# Side-chain replacements in a minibinder against a Simiate-like protein

The target is the Simiate-like protein of Centruroides.

Target sequence: MVDAVDFESVLRSKRILNDLPTVTERYFDGRYVKEIQGKLAEEYVLFHSNRICVITLAPMHPILTEKKTVTSVDFKIGEVSRLQNQVSGKWKRGGQQLKQHSQLCEIHCNDNSVYAVYSCVYGRLVEVNENLLEKPHLLTEKTWSEGYIAIVLPPLGSSDVQKNALK

Starting binder sequence: MTDEEINQELKEYVKSLSDEQVYQLIDFVKRFPNKLVRLQFAIILSERSEGFTIEYLISKLFGV

Here is the predicted structure of the unmutated complex.
Amino acid sequence: MVDAVDFESVLRSKRILNDLPTVTERYFDGRYVKEIQGKLAEEYVLFHSNRICVITLAPMHPILTEKKTVTSVDFKIGEVSRLQNQVSGKWKRGGQQLKQHSQLCEIHCNDNSVYAVYSCVYGRLVEVNENLLEKPHLLTEKTWSEGYIAIVLPPLGSSDVQKNALK
Amino acid sequence: MTDEEINQELKEYVKSLSDEQVYQLIDFVKRFPNKLVRLQFAIILSERSEGFTIEYLISKLFGV
């Protein structure tokens, strides 16, 4: 019998759980991507030294600078849904494989504008932020926290190379 | 408490756990609805020991 640890009690007594929501500002180093293959991106890739990347909008993205209202986020890209990120079969490991130009979603705004969002890094998709389906306002109100778009894991050894190739 | 102090407290706490307790922590953390919290734990646990690669932790915490 293994003794159970009351993690919630311990972590709250250390005040860890109370203050964690700002991790992306403290532990990630951002890189700006203006364009992907000549197409508008205006995205930030937030890099952590352990390889993990978080994809979100850059401050100069038209949605933000023109103060648009996001009405929906669509994670279906052709026949593939980024929301269905489970794998089957022996040759697949974890989520979908992405290239820098792989589209993650389309953002639809109240003025009928539509913006594609790209991975900007190659790696495997860990997750897209499904909360944006029911709460698209998070994308503009909490862009660099709860309003993130995706988490991507670059291949071992490539994260620093990809970070250094970006501005 | 500063963000660096909180991170250091978490690193020290995780370092104090046995491997079996770390597996229990992973089970606890994977139930958090806040995915950025899961991400921070993945980062901290990946720095603890050789048995916990970031690929393993992402698989356990995010199901991929």

All structures and outcomes here come from computation, not from experiment.

## 1. p.Tyr13Phe

Tyr13, in the binder's first helix, lies against the target's Phe7, Val10, Leu11 and Lys14. With p.Tyr13Phe, predicted binding is about level with the baseline, meaning the best design so far, here the starting one. Phenylalanine loses Lys14 but keeps the hydrophobic neighbours, suggesting that the ring matters more than the hydroxyl. Tyr13 stays.

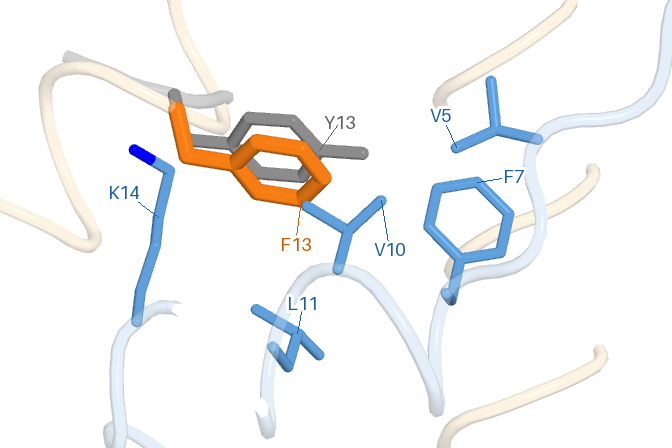
Binder p.Tyr13Phe (old side chain gray, new orange) with target Phe7, Val10, Leu11 and Lys14 (blue). The close-ups each come from a single predicted structure, whose polar contacts are dashed; the text counts only contacts that most of the models share.

## 2. p.Val37Ile

Val37, in the binder's third helix, touches target Leu20. After p.Val37Ile, computed binding shows no clear shift. Isoleucine meets the same leucine, so its extra carbon seems to add little, and Val37 stays.

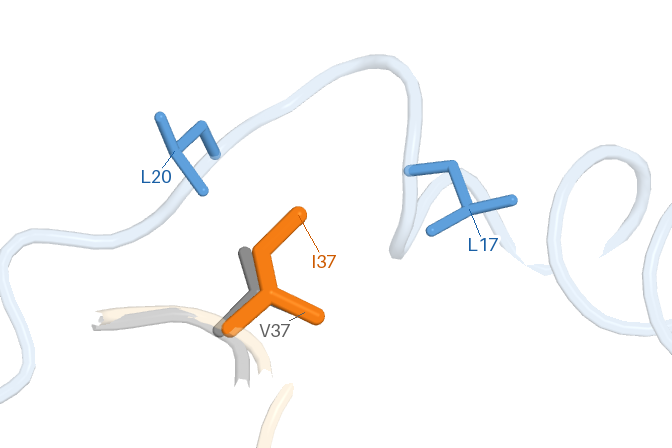
Binder p.Val37Ile with target Leu17 and Leu20.

## 3. p.Ile58Leu

Ile58, in the binder's fourth helix, rests on Val126 in a target strand. The takeaway for p.Ile58Leu is that predicted binding holds steady. Leucine also reaches target Ile52 and Leu153, but more neighbours need not mean a better fit. Ile58 is retained.

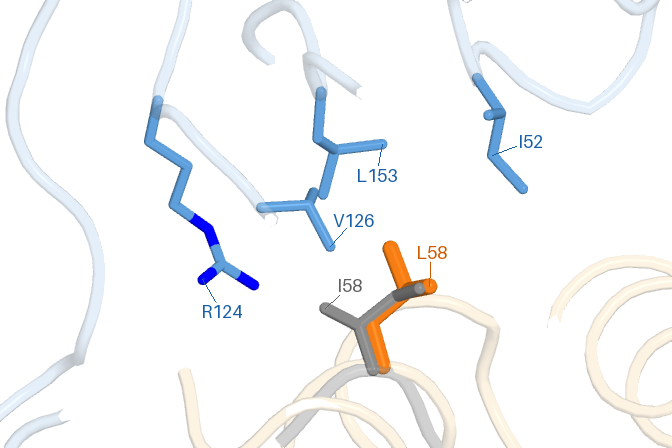
Binder p.Ile58Leu with target Ile52, Val126 and Leu153.

## 4. p.Leu39His

Leu39, in the binder's third helix, sits against Ile52 in a target strand. Predicted affinity after p.Leu39His stands far below the baseline's. No reliable complex emerges, so the new contacts are unknown. A rigid, polar ring may suit this hydrophobic site poorly, and the replacement is dropped.

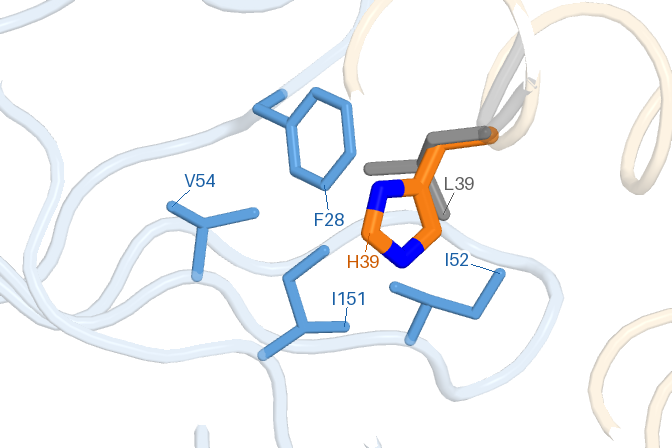
Binder p.Leu39His, overlaid on the baseline's pose, with target Phe28, Ile52, Val54 and Ile151.

## 5. p.Phe41Asp

Phe41, also in the binder's third helix, contacts target Leu11. Bearing p.Phe41Asp, the binder is predicted to bind much less strongly, and it cannot be placed on the target with confidence. Trading a large nonpolar ring for a short carboxylate probably removes packing and leaves a charge poorly solvated. Phe41 stays.

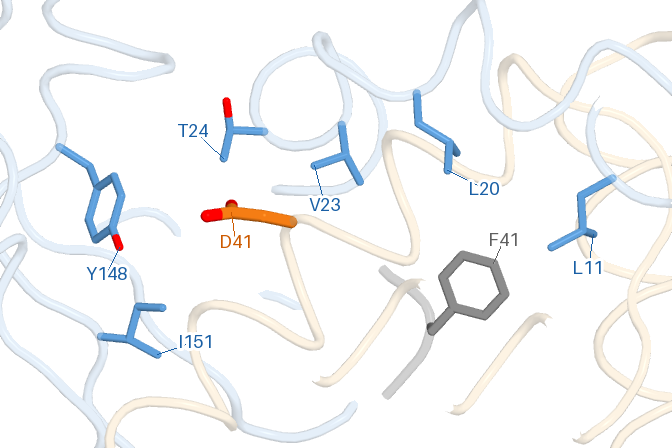
Binder p.Phe41Asp, overlaid on the baseline's pose, with target residues including Leu11, Leu20 and Val23.

## 6. p.Leu39Phe

This mutant returns to binder Leu39, the neighbour of target Ile52. With p.Leu39Phe, modelled binding drops steeply, again without a dependable bound arrangement. Phenylalanine is hydrophobic, so polarity cannot explain both losses here. The site more likely needs leucine's shape and has no room for a flat ring. Leu39 stays.

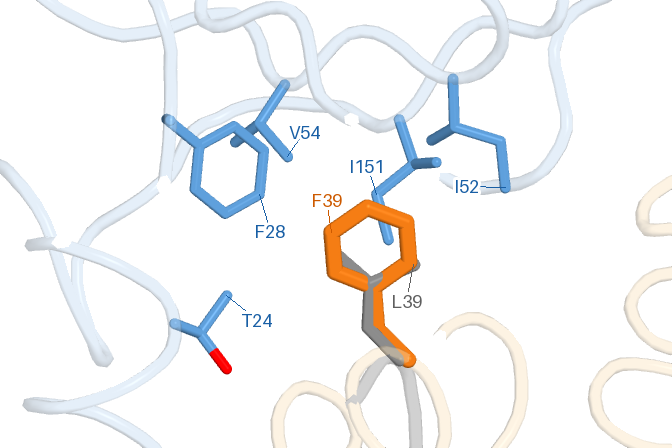
Binder p.Leu39Phe with target Phe28, Ile52, Val54 and Ile151.

## 7. p.Val64Ile

Val64, the binder's C-terminal residue, touches target Gly94, Gly95 and Val126. With p.Val64Ile, predicted binding is essentially flat against the baseline. Isoleucine adds target Arg124; elsewhere, binder Leu39 gains target Ile151 while binder Asn7 loses target Tyr27. The chain end seems to tolerate this small change, which is not carried forward.

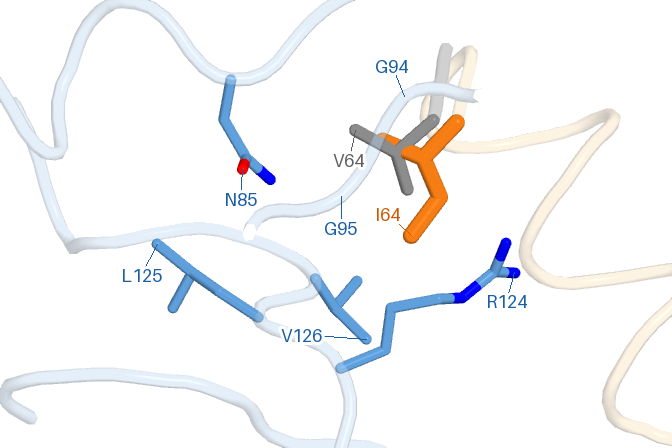
Binder p.Val64Ile with target Gly94, Gly95, Arg124 and Val126.

## 8. p.Glu20Asn and p.Glu55Val

Glu20, in the binder's second helix, has no lasting target contact, whereas Glu55, in the fourth, forms a salt bridge with target Arg51. With p.Glu20Asn and p.Glu55Val together, predicted binding heads downward, and the binder's placement becomes uncertain. Valine cannot keep the salt bridge, a plausible cause, but neither replacement is tested alone. Both are dropped.

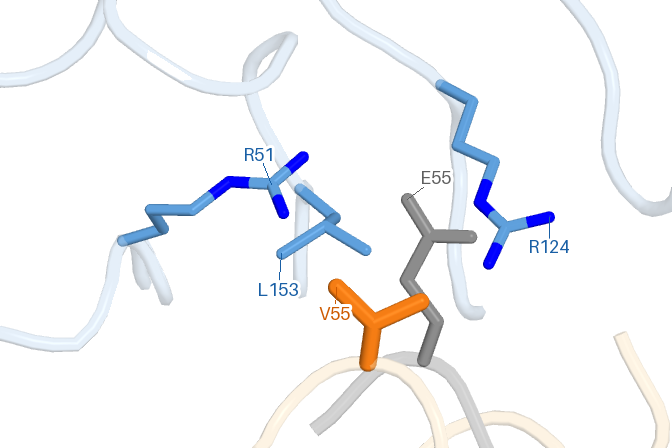
Binder p.Glu55Val with target Arg51, Arg124 and Leu153.

## 9. p.Phe62Trp

Phe62, in the binder's fourth helix, lies on target Val126 and Ile151. For p.Phe62Trp, the prediction is that binding improves. Tryptophan keeps both partners and also contacts and hydrogen bonds to target Glu127. Its indole ring, broad and nonpolar but with an NH donor, probably suits a hydrophobic patch bordered by an acceptor.

Elsewhere, binder Ile43 and Ile44 gain target Tyr27, while binder Glu9 loses its salt bridge to target Lys14. This mutant becomes the baseline.

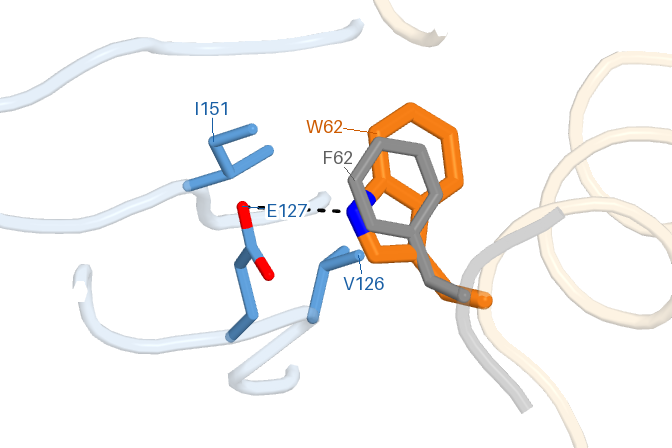
Binder p.Phe62Trp with target Val126, Glu127 and Ile151.

## 10. p.Phe32Ile

Phe32, in the loop between the binder's second and third helices, rests against target Leu17. Computed affinity after p.Phe32Ile falls below the baseline's. Isoleucine only grazes Leu17, and binder Val37 loses that residue too. A side chain that branches right beside the backbone may lack the reach or shape needed here. The replacement is dropped.

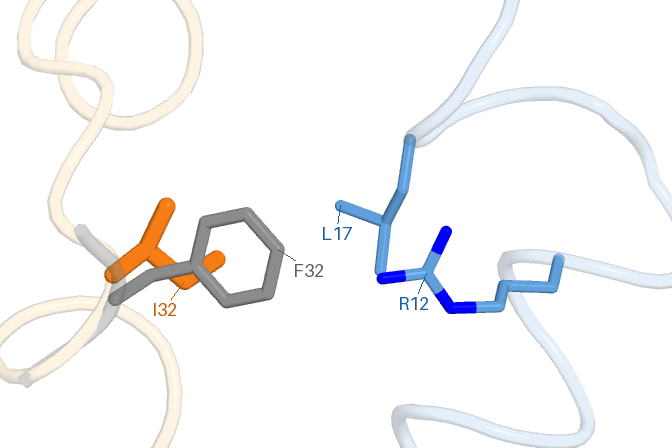
Binder p.Phe32Ile with target Arg12 and Leu17.

## 11. p.Tyr13Gln

In the current baseline, binder Tyr13 covers target Phe7, Val10 and Leu11. Carrying p.Tyr13Gln, the binder is expected to bind less strongly. Glutamine just brushes Val10, and although binder Phe28 and Phe32 pick up target Leu11, they apparently do not compensate. A slim, polar side chain seems a poor cover for this nonpolar helix face. Tyr13 stays.

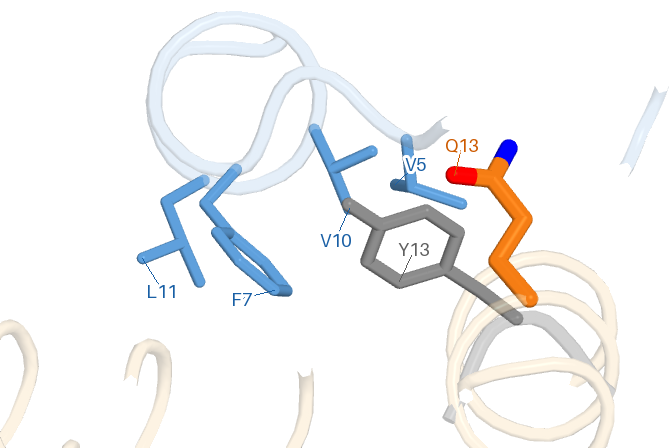
Binder p.Tyr13Gln with target Phe7, Val10 and Leu11.

## 12. p.Tyr13Trp and p.Ile58Lys

Binder Tyr13 meets target Phe7, Val10 and Leu11, and binder Ile58 now sits among target Val87, Val126 and Leu153. When p.Tyr13Trp and p.Ile58Lys are combined, predicted binding goes sharply down, leaving no trustworthy model of the complex. Lysine would bring a charge into a hydrophobic cluster, and tryptophan may be too bulky, but their effects cannot be separated. Neither is kept.

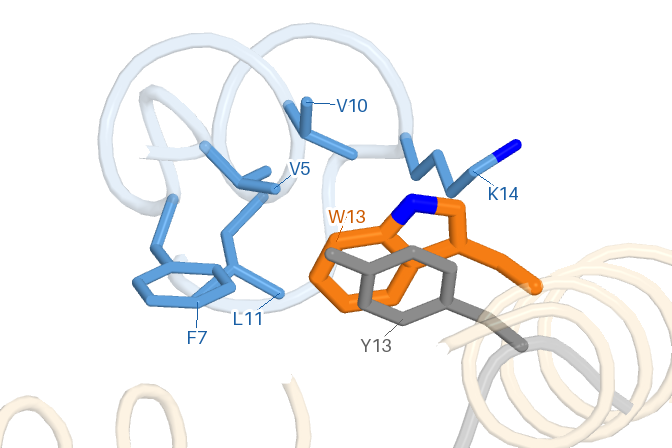
Binder p.Tyr13Trp with target Phe7, Val10, Leu11 and Lys14.

## 13. p.Asn34Met and p.Ser59Gln

Asn34, in the loop before the binder's third helix, touches target Leu20; Ser59, in the fourth helix, skims target Gly89. With p.Asn34Met and p.Ser59Gln, modelled binding is far down on the baseline, and no convincing placement is found. The old contacts do not explain so large a loss. Methionine might unsettle the loop, or glutamine might crowd the target. Both are discarded.

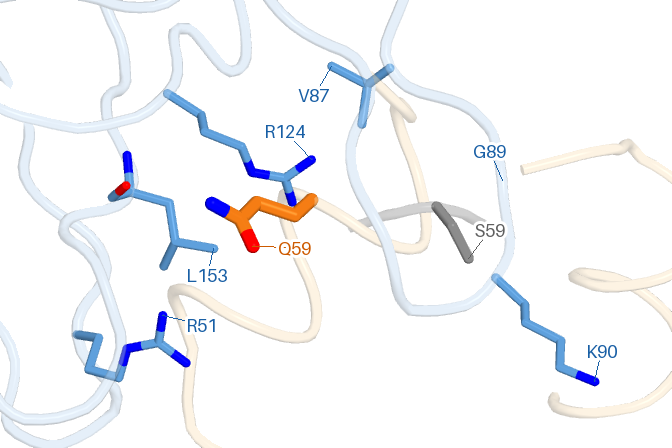
Binder p.Ser59Gln, overlaid on the baseline's pose, with target residues including Val87, Gly89 and Lys90.

## 14. p.Asn7Asp and p.Gln40Glu

Asn7, in the binder's first helix, contacts and hydrogen bonds to target Tyr27, while Gln40, in the third, touches target Val23. With p.Asn7Asp and p.Gln40Glu, predicted binding moves upward. Both new carboxylates form salt bridges with target Arg26; Asp7 keeps the bond to Tyr27, and Glu40 lies against target Leu20 and Val23. Charge pairing with the arginine is a likely reason, though neither replacement can claim the gain alone. Both enter the baseline.

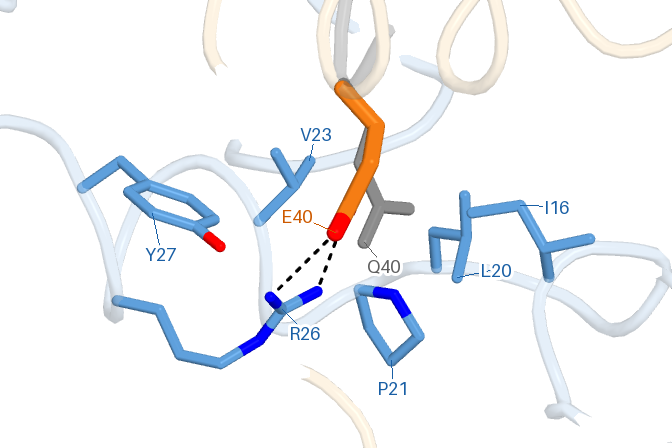
Binder p.Gln40Glu with target Leu20, Val23, Arg26 and Tyr27.

## 15. p.Phe32Leu and p.Glu40Asn

Binder Phe32 rests on target Leu17, and binder Glu40 touches target Leu20 and Val23 while pairing with Arg26. The takeaway for p.Phe32Leu with p.Glu40Asn is that predicted binding improves greatly. Leu32 keeps the contact with Leu17. Asn40 keeps its hydrophobic neighbours and hydrogen bonds to Arg26 in place of the salt bridge. Binder Asp3 also gains target Leu20 and Thr22, with a hydrogen bond to the Thr22 backbone.

Leucine branches farther out than isoleucine, which may let it reach Leu17, and Arg26 may need no further charge with binder Asp7 beside it. The credit cannot be divided, and both replacements join the baseline.

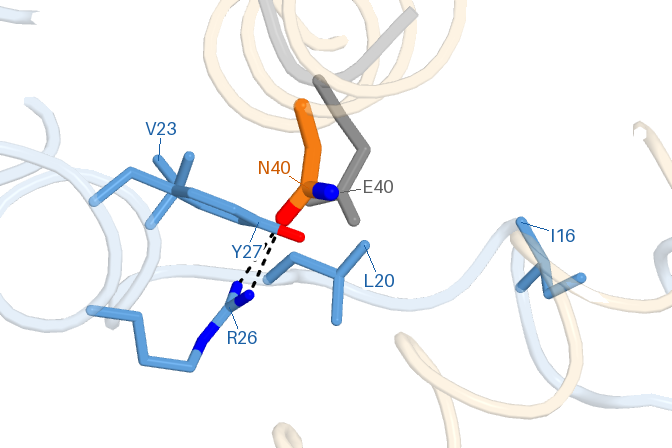
Binder p.Glu40Asn with target Leu20, Val23, Arg26 and Tyr27.

## 16. p.Tyr13Arg

Binder Tyr13 here spans target Phe7, Val10, Leu11 and Lys14. Expected affinity after p.Tyr13Arg stands far below the baseline's. Arginine retains only Val10, and binder Asp3 loses its hold on target Thr22. As with glutamine, the missing aromatic ring probably leaves the patch poorly covered, and a positive charge near Lys14 may add to the cost. Tyr13 stays.

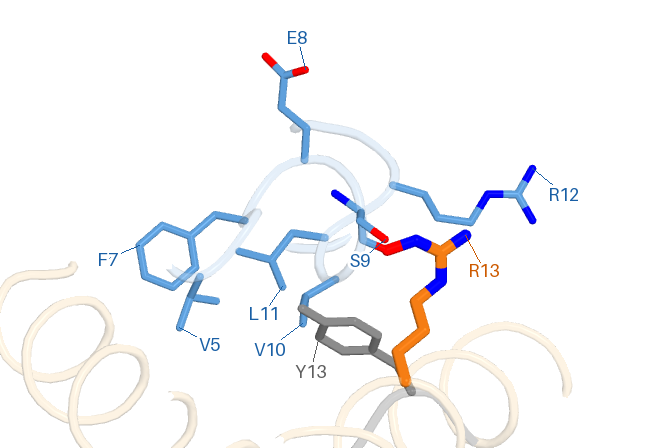
Binder p.Tyr13Arg with target residues including Phe7, Val10 and Leu11.

## 17. p.Leu10Phe and p.Gln24Glu

Leu10, in the binder's first helix, contacts target Ile16, and Gln24, in the second, contacts target Phe7. Bearing p.Leu10Phe and p.Gln24Glu, the binder is predicted to bind less strongly. Both positions keep their partners, and the new phenylalanine adds target Leu11. However, binder Phe41 loses Leu11, and binder Leu36 and Leu39 lose target Pro21 and Val23, respectively. The larger ring may displace the binder's third helix, or the new charge may sit badly beside Phe7. Neither replacement is kept.

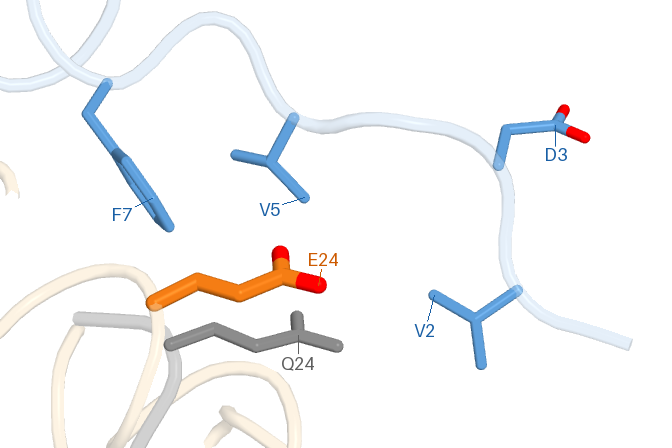
Binder p.Gln24Glu with target Val2, Asp3, Val5 and Phe7.

## The best design and what the target asks of a binder

Mutant 15 is the best overall, carrying p.Asn7Asp, p.Phe32Leu, p.Gln40Asn and p.Phe62Trp relative to the start. It is predicted to bind far better than the starting design, with a confidently modelled interface.

Final binder sequence: MTDEEIDQELKEYVKSLSDEQVYQLIDFVKRLPNKLVRLNFAIILSERSEGFTIEYLISKLWGV

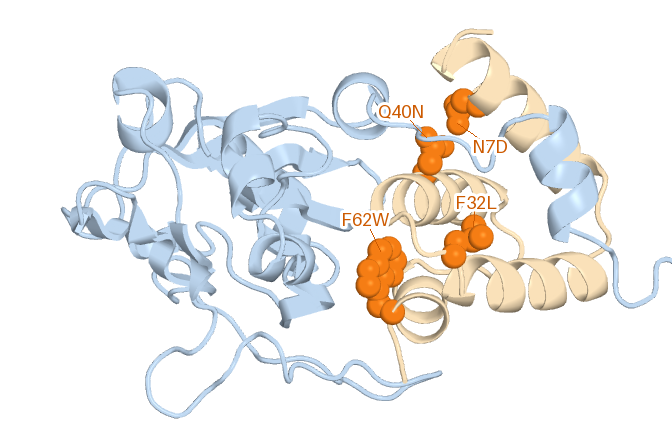
The whole final complex, with the target pale blue, the binder pale orange and side chains that differ from the start as orange spheres.

The predictions favor nonpolar cover for the target's N-terminal helix and the loop after it. That means tyrosine or phenylalanine at binder position 13 over target Phe7, Val10 and Leu11, and phenylalanine at 41 against target Leu11 and Ile16. At binder position 32, leucine or phenylalanine reaches target Leu17.

On the target's strands, they favor leucine at binder position 39 against Ile52, isoleucine or leucine at 58 against Val126 and Leu153, and tryptophan at 62, which combines packing with a hydrogen bond to Glu127.

Around target Arg26 and Tyr27, the favored binder residues are polar: Asp3, Asp7 and Asn40, although none is tested singly. The salt bridge from binder Glu55 to target Arg51 also looks worth keeping.

The predictions argue against glutamine or arginine at binder position 13, isoleucine at 32, rings at 39 and aspartate at 41. Conservative hydrophobic swaps at 37, 58 and 64 change little, so an added contact is not by itself a reason to expect tighter binding.